The target is a Uma2 family endonuclease from the Terrabacteria group.

Target sequence: MAEKATPHRPLSVEEYLALEESASVRHEYVAGETYALAGATDRHNRISLNIASRLLAAARGTPCRVYMSDMKLRASESVFYYPDVMVVCGPPEPGNPDFQRDPCLVVEVLSPSTEQIDRREKLLVYENIPSVGAYLVVSQDIRRVERHFRGEDGLWRKADLVDVGRFPVPCPPDTELTLDEVYEGL

Starting minibinder sequence: VKDKFGKSNNEKERELIEQMVKKFKELLEEFKGLDEEEKEEAIDKLFDEFMEEYSGDMTFDQLVRVLRKMRDFFKKLLENGDDVDFDEFFKALQ

A model of the two together, with the target as the first chain:
Amino acid sequence: MAEKATPHRPLSVEEYLALEESASVRHEYVAGETYALAGATDRHNRISLNIASRLLAAARGTPCRVYMSDMKLRASESVFYYPDVMVVCGPPEPGNPDFQRDPCLVVEVLSPSTEQIDRREKLLVYENIPSVGAYLVVSQDIRRVERHFRGEDGLWRKADLVDVGRFPVPCPPDTELTLDEVYEGL
Amino acid sequence: VKDKFGKSNNEKERELIEQMVKKFKELLEEFKGLDEEEKEEAIDKLFDEFMEEYSGDMTFDQLVRVLRKMRDFFKKLLENGDDVDFDEFFKALQ
Repeated sequence: MAEKATPHRPLSVEEYLALEESASVRHEYVAGETYALAGATDRHNRISLNIASRLLAAARGTPCRVYMSDMKLRASESVFYYPDVMVVCGPPEPGNPDFQRDPCLVVEVLSPSTEQIDRREKLLVYENIPSVGAYLVVSQDIRRVERHFRGEDGLWRKADLVDVGRFPVPCPPDTELTLDEVYEGL
Repeated sequence: VKDKFGKSNNEKERELIEQMVKKFKELLEEFKGLDEEEKEEAIDKLFDEFMEEYSGDMTFDQLVRVLRKMRDFFKKLLENGDDVDFDEFFKALQ
């Protein structure tokens, strides 16, 4: 969970990226201000790993790559996040970059305390990235996946799955996840 | 950079934040007697009203910044109830 930004002058993107290279903790960046991220709990990490491992297996032989944790997403010109899991499809950029753009799938595993409020900013941002076909919000405390996805008509829709169920994801191709997979061993 | 009314992006952002703050103060009066679920619903409604009224007046990244600040403020409201310092919130918005 990110802490409140410092109140002094805003950082440029270049300043943020330079500071982040040597930072002892990761920070999200939103239009000049940084927000420190807390480390993951046991459940958070295991849920992220369950999801990433299934997506990675599905990505084999496709143009999709799966990232988790420490890979920055540049979500807009001056907005950077660290999604818990994301899938990026298409040719990799040369030069061994330390951030990605244009994800196809974004997954966030949220803390239990303020989940709905946390989702409003991220949903707006992800809806406005043309490549994003789905945004998954995954609870740590109960078996719940809130799925935001782009329908065939281009409109965003929401579906909640609780306890059991399966759902498609837009990438990798022909991929489906189940709640049993998401919460395996938990 | 100015909109069609001759205002810079910074001036628009400040005006929108000031209007948002006014609505937040009105919301606090309503919070007195609301349970936690009702508070979350009221916050969602305020957020929806803000987006509907103001999203076209800002650059996208400015809007995201305002939303992040709204989120942090509302988290403090939900965690601390009436103990939130509005003056500190206003400073953070500037």

All structures and binding effects described here are computed predictions, and none has been measured in the laboratory.

The first variant, L63F, scores above the starting design. Position 63 lies in the binder's third helix, and both leucine and phenylalanine rest against target L124. The larger ring plausibly covers that hydrophobic side chain more fully. Elsewhere, binder D44 gains a salt bridge to target R119, while binder V64 loses touch with target V79. This variant becomes the parent sequence.

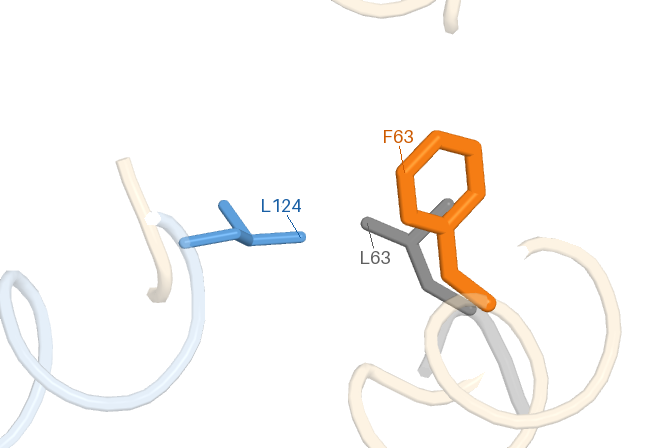
L63F beside target L124, with the old side chain in gray, the new one in orange and target residues in blue. Here and below, any dashes link polar atoms that lie close in one sampled model; the text follows the consensus of the predictions, so the two can differ.

F60T/L67H, both in the third helix, scores far below the parent sequence. Binder F60 spans target L124, V125 and N128, whereas the small threonine reaches only V125. Histidine at 67 keeps the leucine's contact with target E121 and adds I117, but the binder shifts on the target. Each swap replaces a hydrophobic side chain with a more polar one, and either could be responsible.

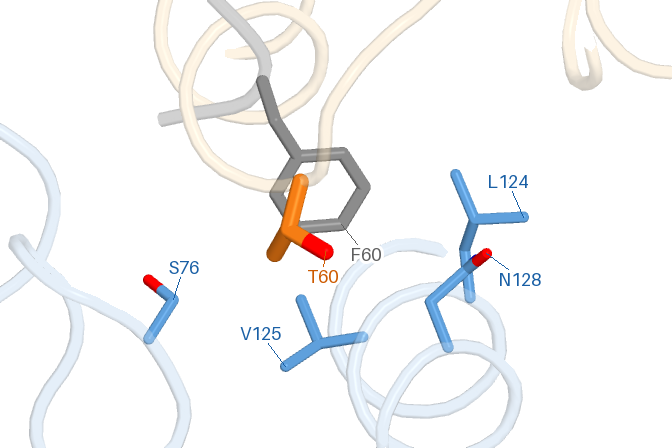
F60T with target S76, L124, V125 and N128.

With V64H, the design falls far below the parent sequence. The binder's valine sits among target V30, E121 and V125. Histidine retains these neighbors, reaches V79 and Y81, and forms hydrogen bonds to Y81 and E121. The added contacts do not explain the drop. One possibility is that burying a bulkier, polar ring among valines costs more than its hydrogen bonds return.

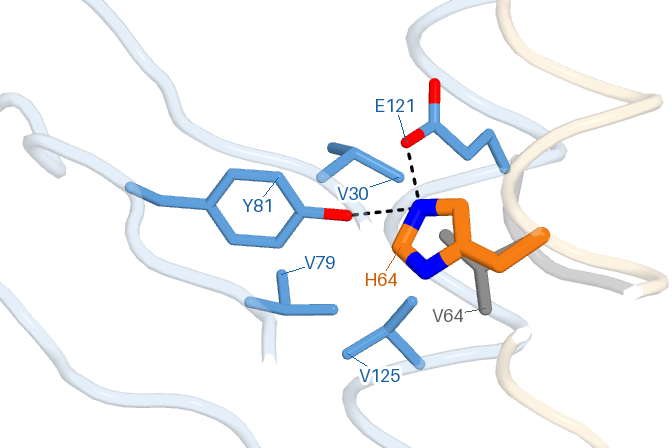
V64H among target V30, V79, Y81, E121 and V125.

The variant F60Y/R68K also scores far below the parent sequence. It cannot be placed reliably on the target, so its new contacts are unknown. In the parent sequence, binder R68 forms salt bridges with target E28 and E121 and lies against Y35, despite the like charge of nearby K122. Lysine keeps the positive charge but lacks arginine's broad, flat guanidinium group, which is well suited to joining carboxylates and leaning on an aromatic ring.

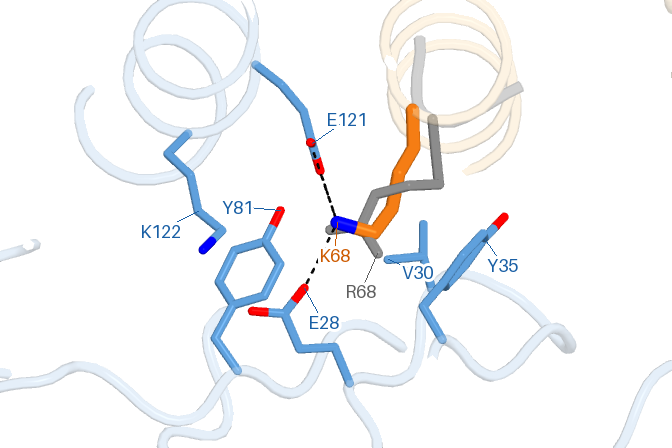
R68K with target E28, V30, Y35, Y81, E121 and K122.

On its own, F60Y scores about level with the parent sequence and is not kept. Tyrosine stays on target L124 but gives up V125 and N128, while binder E36 and E40 find polar partners in target Q116 and K158. Since tyrosine is tolerated here, the preceding loss points to R68K, although that swap is not tested alone.

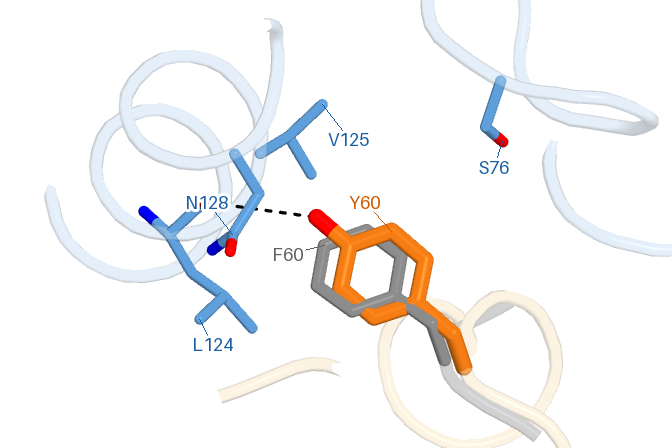
F60Y near target S76, L124, V125 and N128.

D48N/F60L scores above the parent sequence. In the binder's second helix, asparagine at 48 turns a salt bridge with target R120 into a neutral hydrogen bond. Leucine at 60 holds on to target L124 and N128 and lets go of V125. The binder's N-terminal loop also joins the interface, with V1 on target N128 and F5 on L124, and binder E40 replaces D44 as the partner of target R119. The slimmer leucine may leave room for the loop, but neither swap can be credited separately. Both pass into the new parent sequence.

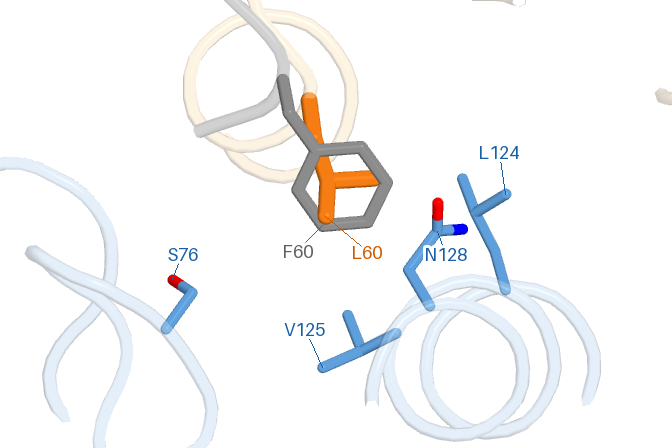
F60L with target S76, L124, V125 and N128.

Next comes L60M, which scores below the parent sequence. Methionine touches target N128 but no longer L124. The loop contacts of binder V1 and F5 disappear, as does that of binder I43 with target I117, and a new salt bridge from binder R65 to target E33 does not make up for them. The flexible methionine seems less able than leucine to hold the hydrophobic cluster around target L124 together.

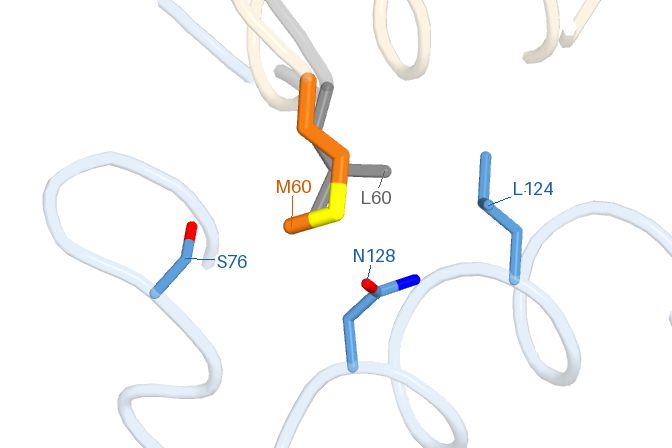
L60M beside target S76, L124 and N128.

The pair M51F/R65F lands below the parent sequence. In the second helix, binder M51 touches only target L124, while phenylalanine also reaches I117, R120 and E121. In the third, F65 lies against target A31 and E33 but cannot make the arginine's hydrogen bond to the A31 backbone. The binder moves, and its V1, F5 and F24 come away from the target. The ring at 51 may gain its wider footprint at the expense of the overall fit.

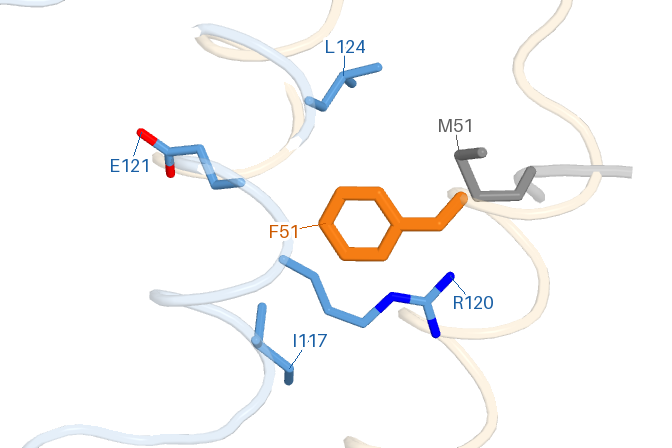
M51F with target I117, R120, E121 and L124, with the old binder overlaid on the new pose.

K2N/S55A lifts the score above that of the parent sequence. In the N-terminal loop, binder K2 only grazes target N128, whereas the shorter asparagine settles against it, taking over from binder V1. Position 55 has no lasting target contact as either serine or alanine, though alanine generally favors a helix and may steady the binder's second one. Either effect could account for the gain, and both swaps are carried into the parent sequence.

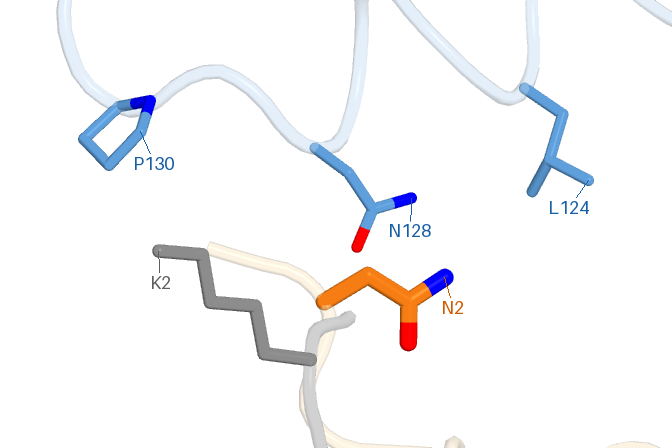
K2N near target L124, N128 and P130.

R71K scores below the parent sequence. From the third helix, binder R71 lies along target E115, I117 and D118 and forms a salt bridge with D118. Lysine preserves the salt bridge but loses E115 and I117, and binder F24 also leaves target I117. Charge alone therefore appears insufficient here, with arginine's larger surface probably contributing as well.

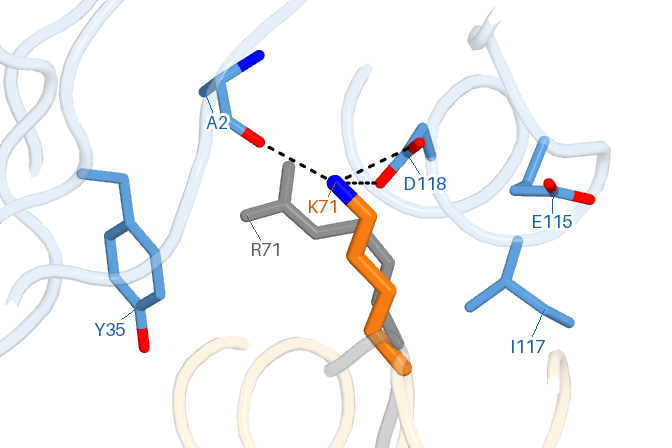
R71K with target Y35, E115, I117 and D118.

The variant F5Y/I43Y drops far below the parent sequence. Binder F5 rests on target L124, but tyrosine there finds no stable partner. At 43, in the second helix, tyrosine keeps the isoleucine's contacts with target Q116 and I117 and extends to R120. The binder is displaced, losing the contacts of its N2 and F24 and the salt bridge from its E40 to target R119. An unwelcome hydroxyl at 5 and excess bulk at 43 are both plausible causes.

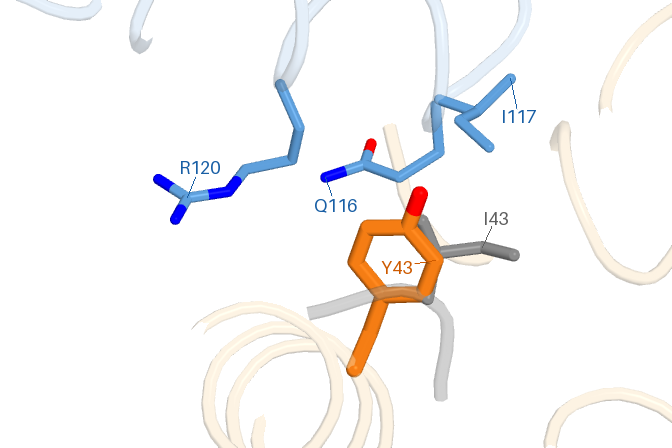
I43Y beside target Q116, I117 and R120.

R65F/L67I likewise scores far below the parent sequence. F65 again trades the hydrogen bond to the backbone of target A31 for contact with A31 and E33. Isoleucine at 67 meets target I117 instead of E121, and binder N2, F24 and V64 lose their contacts with target N128, I117 and V125, respectively. Isoleucine branches at the beta carbon, close to the backbone, which may disturb how the third helix sits.

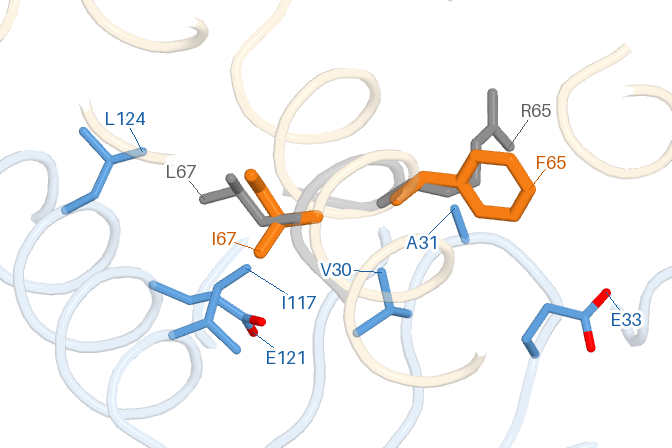
R65F/L67I with target V30, A31, E33, I117, E121 and L124.

For V1N/L60V, the score is far below that of the parent sequence. Binder V1 now rests on target P130, a contact that asparagine does not maintain. Valine at 60 still touches target L124 and N128, but binder N2 and F5 lose their hold on those same residues, and binder V64 leaves target V125. The cluster at this end of the interface seems to loosen, though this variant cannot show which swap is the cause.

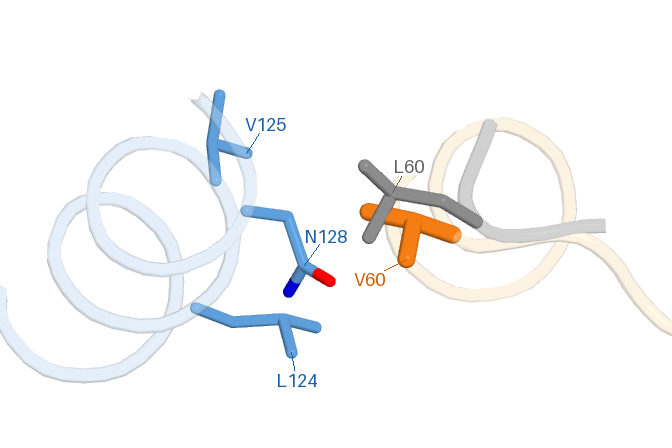
L60V with target L124, V125 and N128.

M51F/R65F, now applied to the parent sequence that carries N2 and A55, scores about even with it and is not kept. This time binder F51 touches only target L124, just as methionine does, and the binder stays in place. F65 again lies against target A31 and E33. The effect of this pair evidently depends on the surrounding sequence. Its tolerance here also suggests that L67I is the main liability in R65F/L67I.

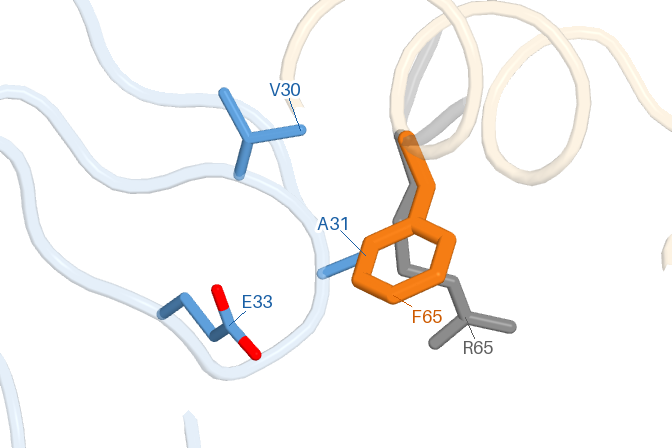
R65F beside target V30, A31 and E33.

D61E/F63I scores far below the parent sequence. Binder D61 makes hydrogen bonds to the side chains of target S76 and S78 and to the S78 backbone. The longer glutamate keeps only the bond to the S78 side chain. Isoleucine at 63 still meets target L124, but binder N2, F5 and F24 all lose their contacts. The loss could come from overshooting the serines, from replacing a ring with a smaller beta-branched residue, or from both.

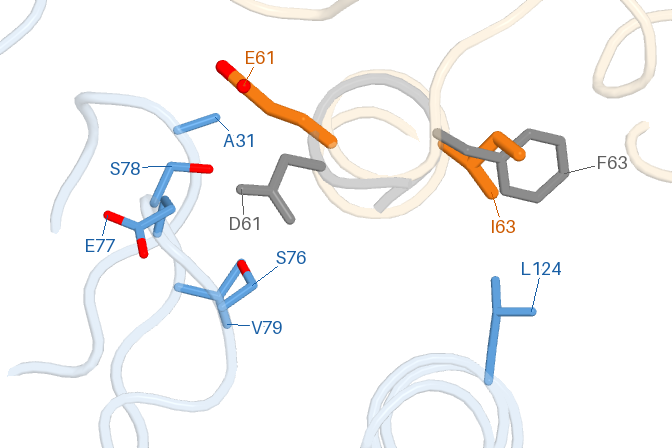
D61E/F63I with target A31, S76, E77, S78, V79 and L124.

F47L/D72E leaves the score essentially unchanged, and the parent sequence stays. In the second helix, binder F47 touches target R120 and L124, while leucine touches R120 and I117, exchanging one hydrophobic partner for another. Binder D44 trades its salt bridge with target R120 for a hydrogen bond to Q116. Either acid at 72 only brushes target Y35, so little change would be expected there.

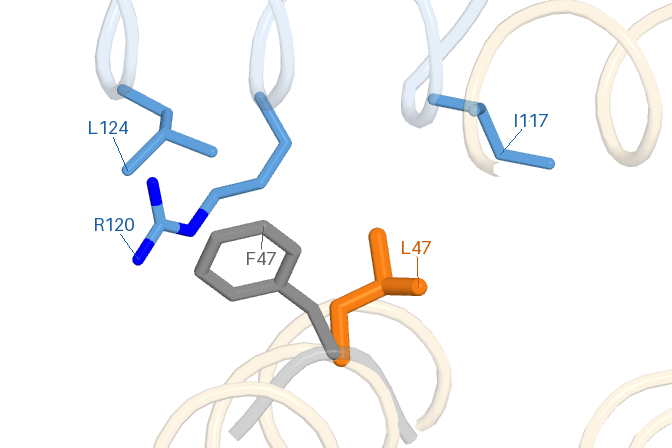
F47L near target I117, R120 and L124.

L60V alone scores far below the parent sequence, so it suffices to explain the drop seen with V1N/L60V. Valine keeps target L124 but here loses N128. That lost contact is unlikely to be the whole reason, since tyrosine also gives it up at no evident cost. More likely, a short beta-branched side chain fills this site poorly and suits the helix less well, which would also fit the result with threonine.

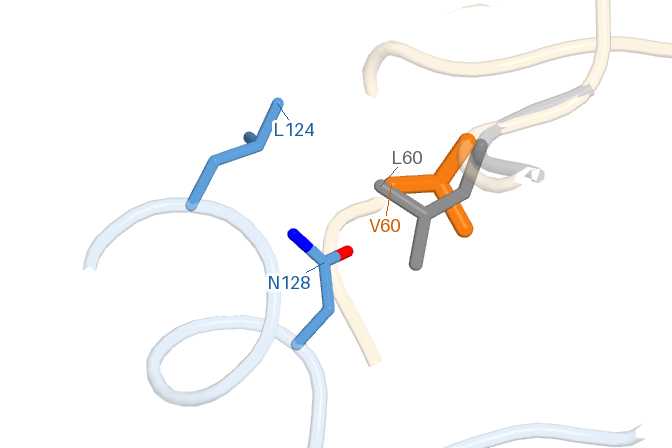
L60V beside target L124 and N128.

The variant V1N/F47L scores on a par with the parent sequence and is not adopted. Binder N1 again lets go of target P130, and binder N2 loses target N128. L47 once more moves from target L124 to I117 while staying on R120, and binder D44 switches from target R120 to Q116. The contacts at the very tip of the N-terminal loop thus appear dispensable in this setting.

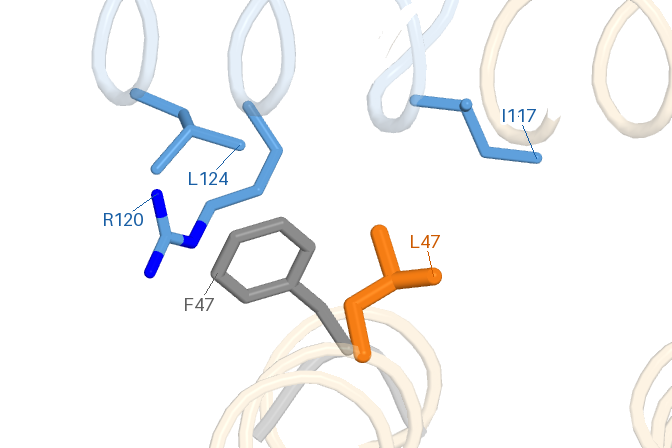
F47L with target I117, R120 and L124.

The best design overall carries K2N/D48N/S55A/F60L/L63F. It scores far above the starting design, and its interface is predicted with confidence.

Final sequence: VNDKFGKSNNEKERELIEQMVKKFKELLEEFKGLDEEEKEEAIDKLFNEFMEEYAGDMTLDQFVRVLRKMRDFFKKLLENGDDVDFDEFFKALQ

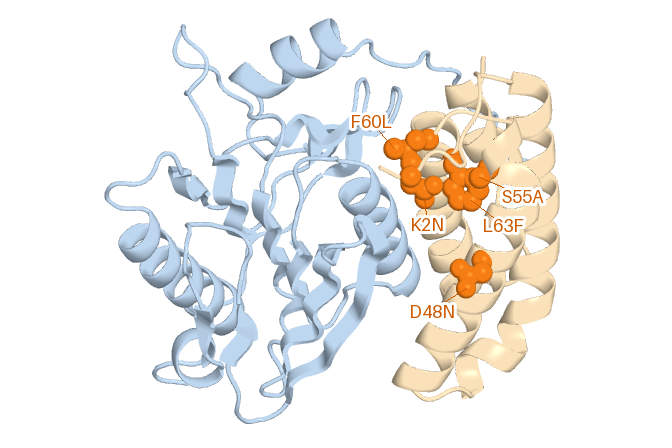
The whole final complex, with the target in pale blue, the binder in pale orange and side chains that differ from the start as orange spheres.

The predictions favor a binder that covers the target's helical surface from Q116 to N128 with well-fitted hydrophobic side chains. Target L124 is the center, surrounded by binder F5, F47, M51, L60 and F63, while binder F24, I43 and F74 cover target I117. Position 63 prefers phenylalanine to leucine. Position 60 carries leucine in the best design, accommodates aromatic rings, and fares worse with methionine and much worse with valine. Valine at 64 and leucine at 67, both against target E121, are best retained. Position 47 also accepts leucine.

Around this core, the predictions favor polar side chains of particular shapes. Binder position 71 wants arginine for target D118 and its neighbors, and 68 appears to want arginine for target E28, D118 and E121. Aspartate at 61 has the reach to bond with target S76 and S78. Binder E40, D44 and K69 supply further salt bridges to target R119, R120 and E33. N2, N48 and A55 are worth keeping, though each is introduced alongside another swap, and positions 1 and 72 look permissive.

The swaps to avoid are lysine for either key arginine, histidine at 64 or 67, and beta-branched residues at 60, 63 or 67, with the caution that several of these appear only in pairs. Extra bulk at 43 or 51 shows no predicted benefit, and at this site touching more target residues is a poor guide to stronger predicted binding.